Scientist: The target is a YgiT-type zinc finger domain protein from Euryarchaeota: MKCVICKHGELIPGVTSLLFEKNNSTVVIKSVPVHVCDNCGESYVPDETAEKIMALVESVEKQGIIIDVRNFSSEVPAVCS

The starting binder is a nanobody: EVQLVESGGGLVQAGGSLRLSCVASGIITKGGAQAWYRQPPGNERDWVATISQRGTYYADSVKGRFTVSRDNAKNTLYLQMNSLEPEDTATYYCWDDFFKIWGQGTLVTVSS

Here is the predicted structure of the unmutated complex.
Amino acid sequence: MKCVICKHGELIPGVTSLLFEKNNSTVVIKSVPVHVCDNCGESYVPDETAEKIMALVESVEKQGIIIDVRNFSSEVPAVCS
Amino acid sequence: EVQLVESGGGLVQAGGSLRLSCVASGIITKGGAQAWYRQPPGNERDWVATISQRGTYYADSVKGRFTVSRDNAKNTLYLQMNSLEPEDTATYYCWDDFFKIWGQGTLVTVSS
Repeated sequence: MKCVICKHGELIPGVTSLLFEKNNSTVVIKSVPVHVCDNCGESYVPDETAEKIMALVESVEKQGIIIDVRNFSSEVPAVCS
Repeated sequence: EVQLVESGGGLVQAGGSLRLSCVASGIITKGGAQAWYRQPPGNERDWVATISQRGTYYADSVKGRFTVSRDNAKNTLYLQMNSLEPEDTATYYCWDDFFKIWGQGTLVTVSS
């Protein structure tokens, strides 16, 4: 995938931390697997990873949890609260 | 569901300024990258500017004239456009890189 910003870098595996808010809930997810541009350093979240995170954030909000801080886990099923 | 809604477009004379807004609703990503693109009439959608945790980035054609910023408290992305030229005439779209979604667009027309 071509980096849209620098137009020169290749995307390589990396990690980042992301913060999400939905209504009264804040979810911080650390160690999120991303693709990082090796020229400019910008991060891009794969679609499958984004889907898992969206499901987690919605689950946290539906449970009424105000703040949840966790590491990303590829084992986490999207179907549980 | 996540929605992006652009506003602030309109008709402006060359040399003028305009500020575009993009309001996000639903799940809000505070650490992700957000961008502005534009589609001139009869042309493809072109990248304009990006803001991320690492900084701000601009296409060469707008560097020094446009400023991207965001207000996390209002979940709003901004594009300040100064020294506008007729070549800047386009529909401007905001883009959220995490959700891979576009807004509906806001038309900017720069008259000579």

Where do they meet?

Colleague: The site spans target strands around Leu18 and Glu42, a helical face from Ala50 to Glu58, and nearby loops. The binder's CDR1 pairs its backbone with target Leu19 and Glu21, while CDR3 covers a hydrophobic patch. All structures and binding effects here come from computer models, with nothing measured. Residues are numbered sequentially along each chain, without an antibody scheme.

Scientist: Calling the best design so far the parent, what does R54Y/F98I do?

Colleague: Binder Arg54, in CDR2, grazes target Gly41, and Phe98, in CDR3, rests against target Leu18, Phe20, Val45, Ala50, Ile53 and Met54. Predicted binding is about unchanged, so the parent stays. Ile98 keeps only the first three partners, but Tyr54 meets target Gly41 and Glu42, and binder Phe99 adds target Phe20 and Ile53, possibly compensating.

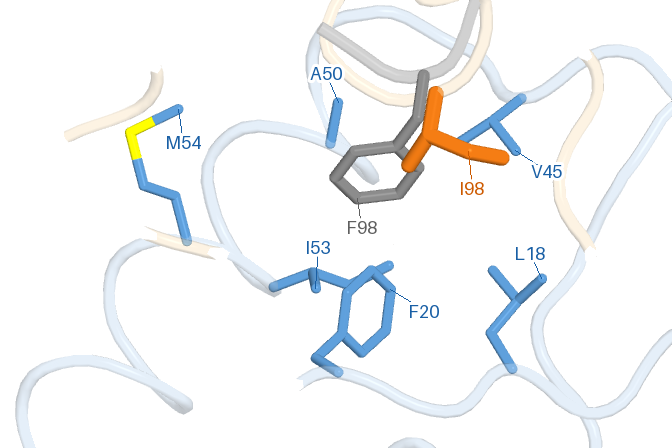
F98I is shown with the old side chain gray, the new one orange, and target residues including Leu18, Phe20 and Val45 blue. Throughout, dashed lines are the polar contacts of just the one model drawn; only those that persist from model to model count as bonds in the text.

Scientist: What about G26R/Q53N/R54Q?

Colleague: Gly26 in CDR1 skims target Glu21 and Lys22, while Gln53 and Arg54 in CDR2 skim target Thr16, Ser17 and Gly41. The variant is computed to be unfavorable. It has no reliable modelled placement, and such light original contacts don't explain why.

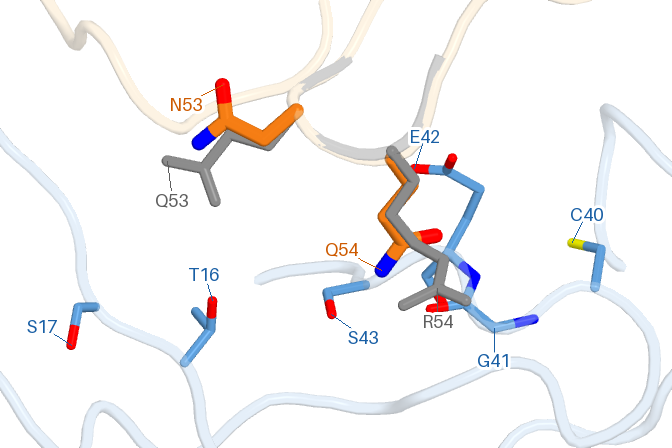
R54Q and Q53N are overlaid on the parent's pose near target Thr16, Ser17, Gly41 and Glu42.

Scientist: And D97E/F98R, in CDR3?

Colleague: Asp97 brushes target Ser43, Tyr44 and Val45, and Phe98 covers the hydrophobic patch. This pair is predicted to diminish binding. The new geometry is uncertain, though burying a charged arginine among nonpolar residues could be costly.

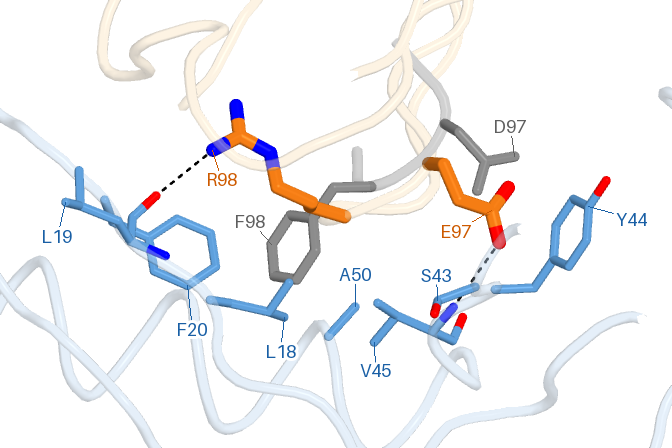
D97E/F98R appears with target residues including Leu18, Phe20, Tyr44 and Val45.

Scientist: How does F98W fare alone?

Colleague: It replaces the same phenyl ring on that patch and is computed to be unfavorable. No dependable arrangement emerges, so I can only infer that tryptophan is too bulky.

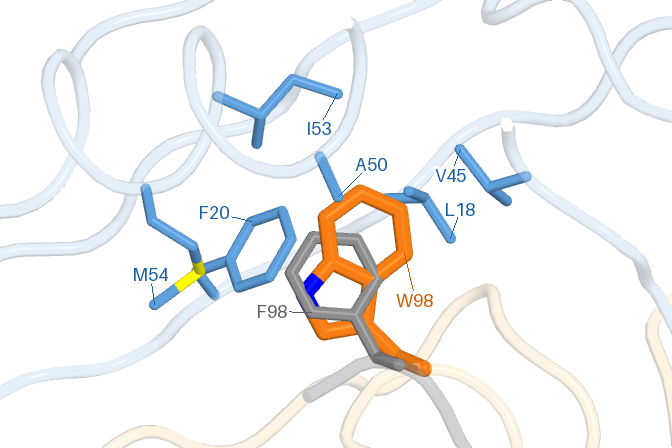
F98W is drawn among target Leu18, Phe20, Val45, Ala50, Ile53 and Met54.

Scientist: What happens with G31N/D97S?

Colleague: Gly31 in CDR1 hardly reaches target Leu18 and Leu19, and Asp97 only brushes target Ser43 through Val45. Predicted to boost binding, this variant becomes the parent. Asn31 hydrogen-bonds to the target backbone at Ser17 and Leu19 and leans on Leu18. Ser97 hydrogen-bonds to target Glu42, and binder Lys100 gains a salt bridge with target Asp47. An amide plausibly suits an exposed strand edge, but neither substitution is isolated.

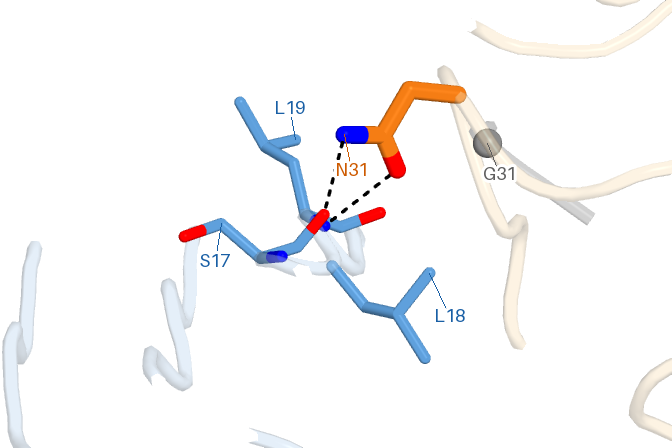
G31N sits beside target Ser17, Leu18 and Leu19.

Scientist: And A33R, also in CDR1?

Colleague: Ala33 makes glancing contact with target Gly41 and Ser43. The substitution is computed to be favorable and is carried forward. Arg33 forms a salt bridge with target Glu42, hydrogen-bonds to the Ser43 backbone, and lies against Ile5 and Tyr44. Binder Ser52 and Arg54 also engage Glu42. Arginine's reach and charge seem to outweigh lost framework contacts with target Ile5 and Cys6.

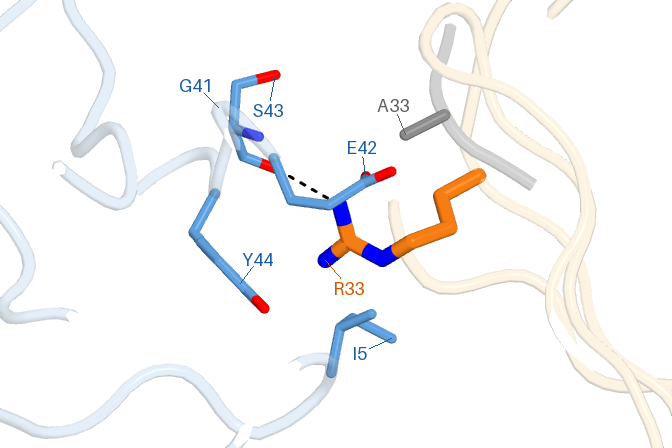
A33R is shown with target Ile5, Gly41, Glu42, Ser43 and Tyr44.

Scientist: What comes of S52Q/Q53A/F98V?

Colleague: Ser52 in CDR2 hydrogen-bonds to target Glu42, Gln53 skims target Thr16 through Leu18, and Phe98 occupies the patch. Together the substitutions are predicted to diminish binding. Gln52 loses the hydrogen bond, Ala53 has no lasting contact, and Val98 falls short of target Ala50 and Ile53. Any of these losses could contribute.

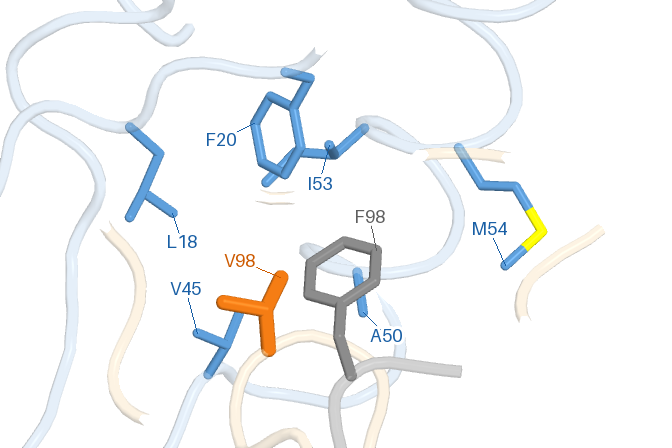
F98V faces target Leu18, Phe20, Val45, Ala50, Ile53 and Met54.

Scientist: What about G32F?

Colleague: Gly32 in CDR1 has no consistent target partner. Computed binding stays about level, and the parent is retained. Phe32 does settle against target Leu18, Ser43 and Val45, so added contact need not bring a predicted gain.

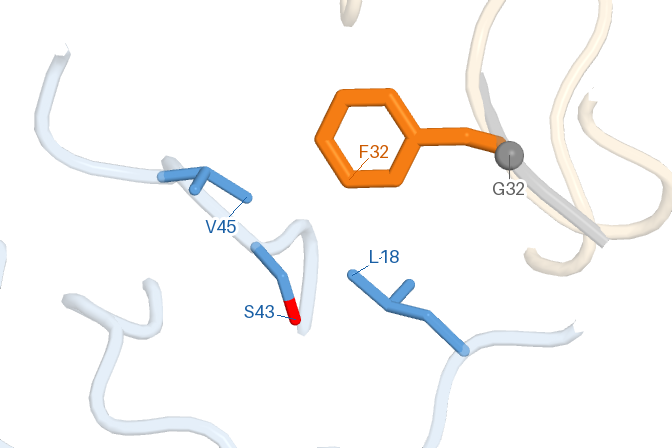
G32F appears beside target Leu18, Ser43 and Val45.

Scientist: And R33L/R54G?

Colleague: Arg33 engages target Ile5, Glu42, Ser43 and Tyr44, while Arg54 lies against target Gly41 and Glu42. This variant is computed to be strongly unfavorable. Leu33 only grazes the target and Gly54 keeps no stable contact. Losing the salt bridge and backbone hydrogen bond probably matters, though both arginines go at once.

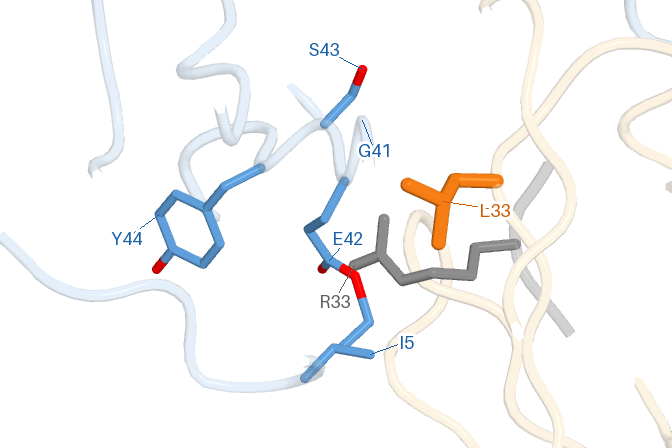
R33L is drawn with target Ile5, Gly41, Glu42, Ser43 and Tyr44.

Scientist: How does Y57K/S97D compare?

Colleague: Tyr57 in CDR2 touches target Ile5 and hydrogen-bonds to Glu42, while Ser97 no longer has a regular partner. The pair is predicted to boost binding and makes the new parent. Lys57 forms a salt bridge with target Glu42, the restored Asp97 brushes target Tyr44, and binder Gln53 bonds to the target's Ser17 backbone. Extra positive charge near Glu42 may help, even as binder Lys100 loses its salt bridge, but the two effects aren't separated.

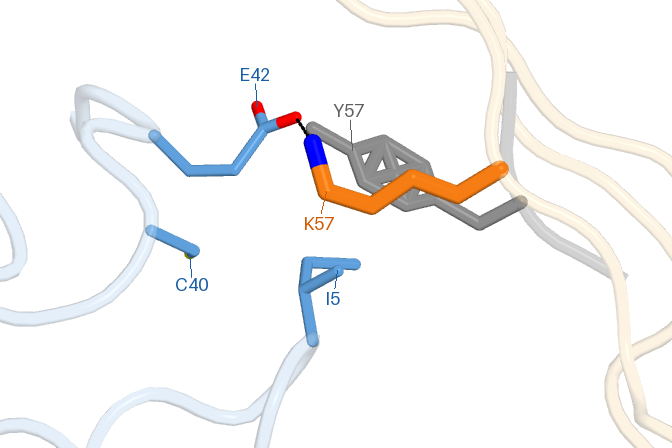
Y57K is shown near target Ile5, Cys40 and Glu42.

Scientist: What does I28L/N31M do in CDR1?

Colleague: Ile28 pairs backbone to backbone with target Glu21, and Asn31 bonds to target Ser17 and Leu19. The substitutions are predicted to diminish binding sharply, leaving no trustworthy pose. Methionine cannot reproduce the amide's hydrogen bonds, which may be part of the cause.

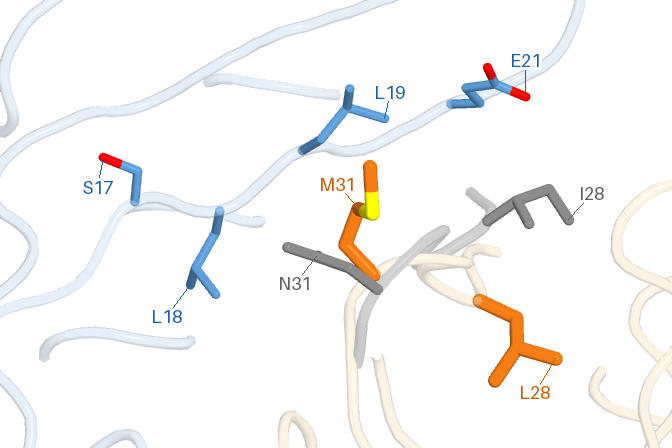
I28L/N31M lies along target Ser17, Leu18, Leu19 and Glu21.

Scientist: And I27V/S52T/F98L?

Colleague: Ile27 in CDR1 contacts target Phe20, Lys22, Val57 and Glu58, Ser52 bonds to target Glu42, and Phe98 spans the patch. The combination is computed to be unfavorable. Thr52 preserves the bond, but Val27 trades target Phe20 and Lys22 for Met54, and Leu98 loses target Leu18, Ile53 and Met54. The smaller side chains probably cover this surface less well.

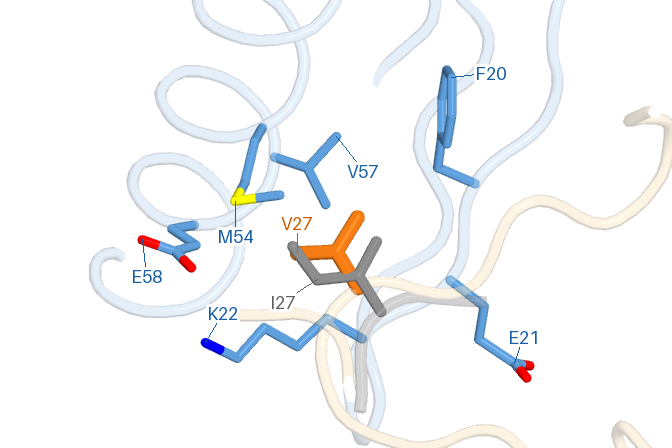
I27V appears with target Phe20, Lys22, Met54, Val57 and Glu58.

Scientist: What about I27V/K30N?

Colleague: Ile27 starts with those same partners. Lys30 in CDR1 pairs with the target's Leu19 backbone and forms a salt bridge with Glu21. This variant is predicted to diminish binding greatly. Val27 loses target Val57 and Glu58, while Asn30 keeps the backbone pairing but offers Glu21 a neutral hydrogen bond. Lost charge pairing and reduced packing may both count.

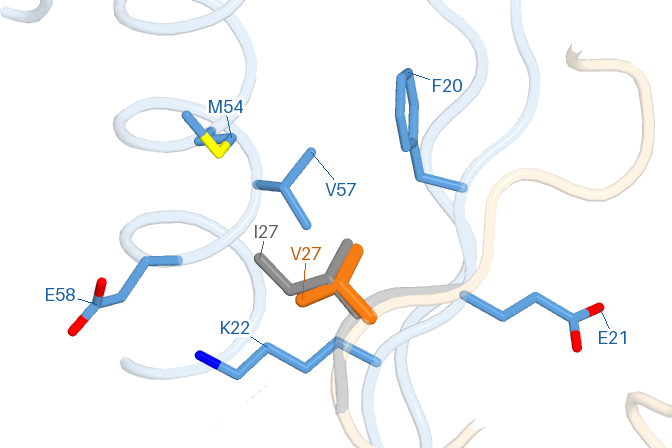
I27V is drawn near target Phe20, Glu21, Lys22, Val57 and Glu58.

Scientist: How does I28A fare?

Colleague: Ile28 meets target Glu21 through its backbone. Alanine there is computed to be unfavorable. The hydrogen bond survives, so the contacts don't explain this; perhaps isoleucine supports the loop's shape.

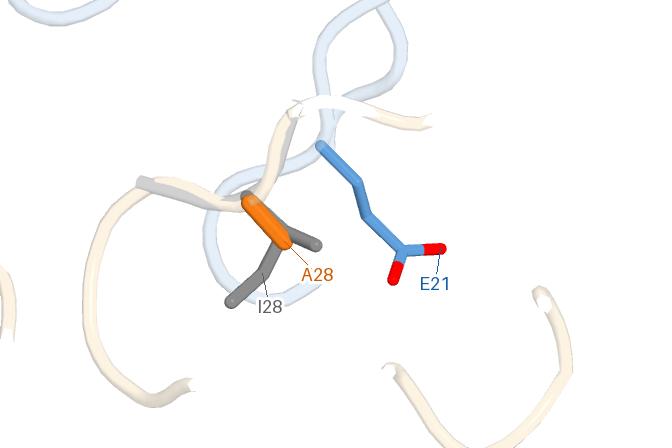
I28A sits next to target Glu21.

Scientist: And T29A/G32F/Q34M, all in CDR1?

Colleague: Thr29 rests on target Phe20, while Gly32 and Gln34 lack persistent target contacts. The trio is computed to be favorable and becomes the parent. Ala29 retains Phe20, Phe32 meets target Leu18, Ser43 and Val45, and Met34 stays unengaged. Framework Asn75 gains a hydrogen bond to target Glu21. Since G32F alone is roughly neutral in an earlier parent, the gain may come from its companions or from the combination.

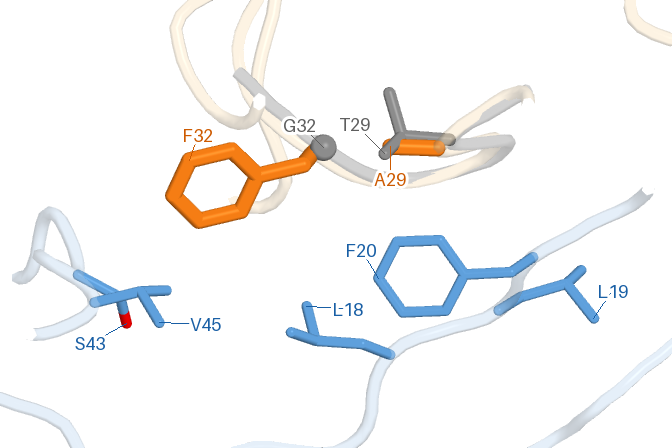
T29A and G32F appear with target Leu18, Leu19, Phe20, Ser43 and Val45.

Scientist: What happens with N31Y?

Colleague: Asn31 bonds to the target backbone at Ser17 and Leu19 and touches Leu18. Tyrosine is predicted to diminish binding. It merely grazes Leu19, and binder Gln53 loses its bonds to target Thr16 and Ser17, suggesting that the ring fits this strand edge poorly.

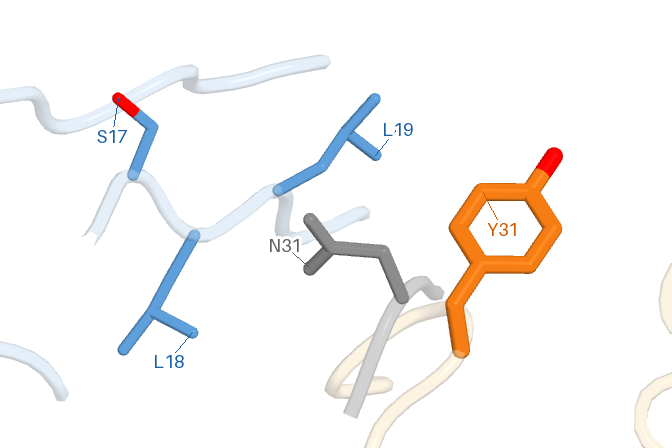
N31Y is shown beside target Ser17, Leu18 and Leu19.

Scientist: Which design is best overall?

Colleague: The one carrying T29A/G31N/G32F/A33R/Q34M/Y57K, with position 97 back at aspartate. Its interface is confidently modelled, and the substitutions together are predicted to boost binding greatly over the start.

Its sequence is: EVQLVESGGGLVQAGGSLRLSCVASGIIAKNFRMAWYRQPPGNERDWVATISQRGTKYADSVKGRFTVSRDNAKNTLYLQMNSLEPEDTATYYCWDDFFKIWGQGTLVTVSS

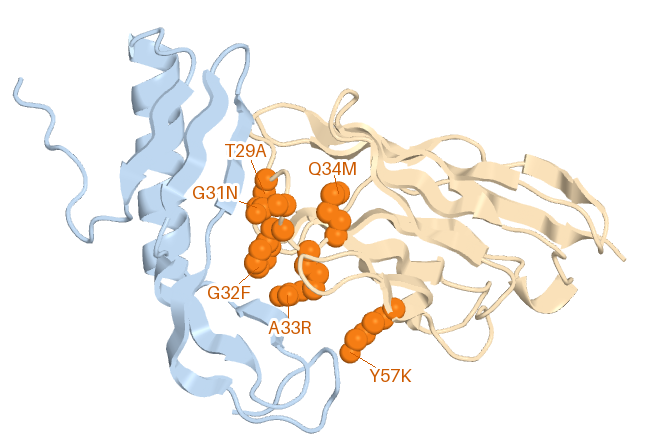
The final complex shows the target in pale blue and the binder in pale orange, with side chains that differ from the start as orange spheres.

Scientist: So what does this target want from a binder?

Colleague: The predictions favor a CDR1 that follows the target strand from Ser17 to Glu21, with backbone pairing from binder Ile28 and Lys30, a positive charge at 30, and a compact amide at 31. Around target Glu42, they favor binder Arg33, supported by a small hydroxyl at 52 and possibly Lys57, although that lysine ends up against target Ile5 without its salt bridge. The hydrophobic surface suits binder Ile27 and Phe98 and accommodates Phe32.

They argue against tryptophan at 98, tyrosine at 31 and alanine at 28. With less certainty, because the substitutions come in groups, they also discourage removing the positive charges at 30 and 33, shortening Ile27, or placing arginine, valine or leucine at 98.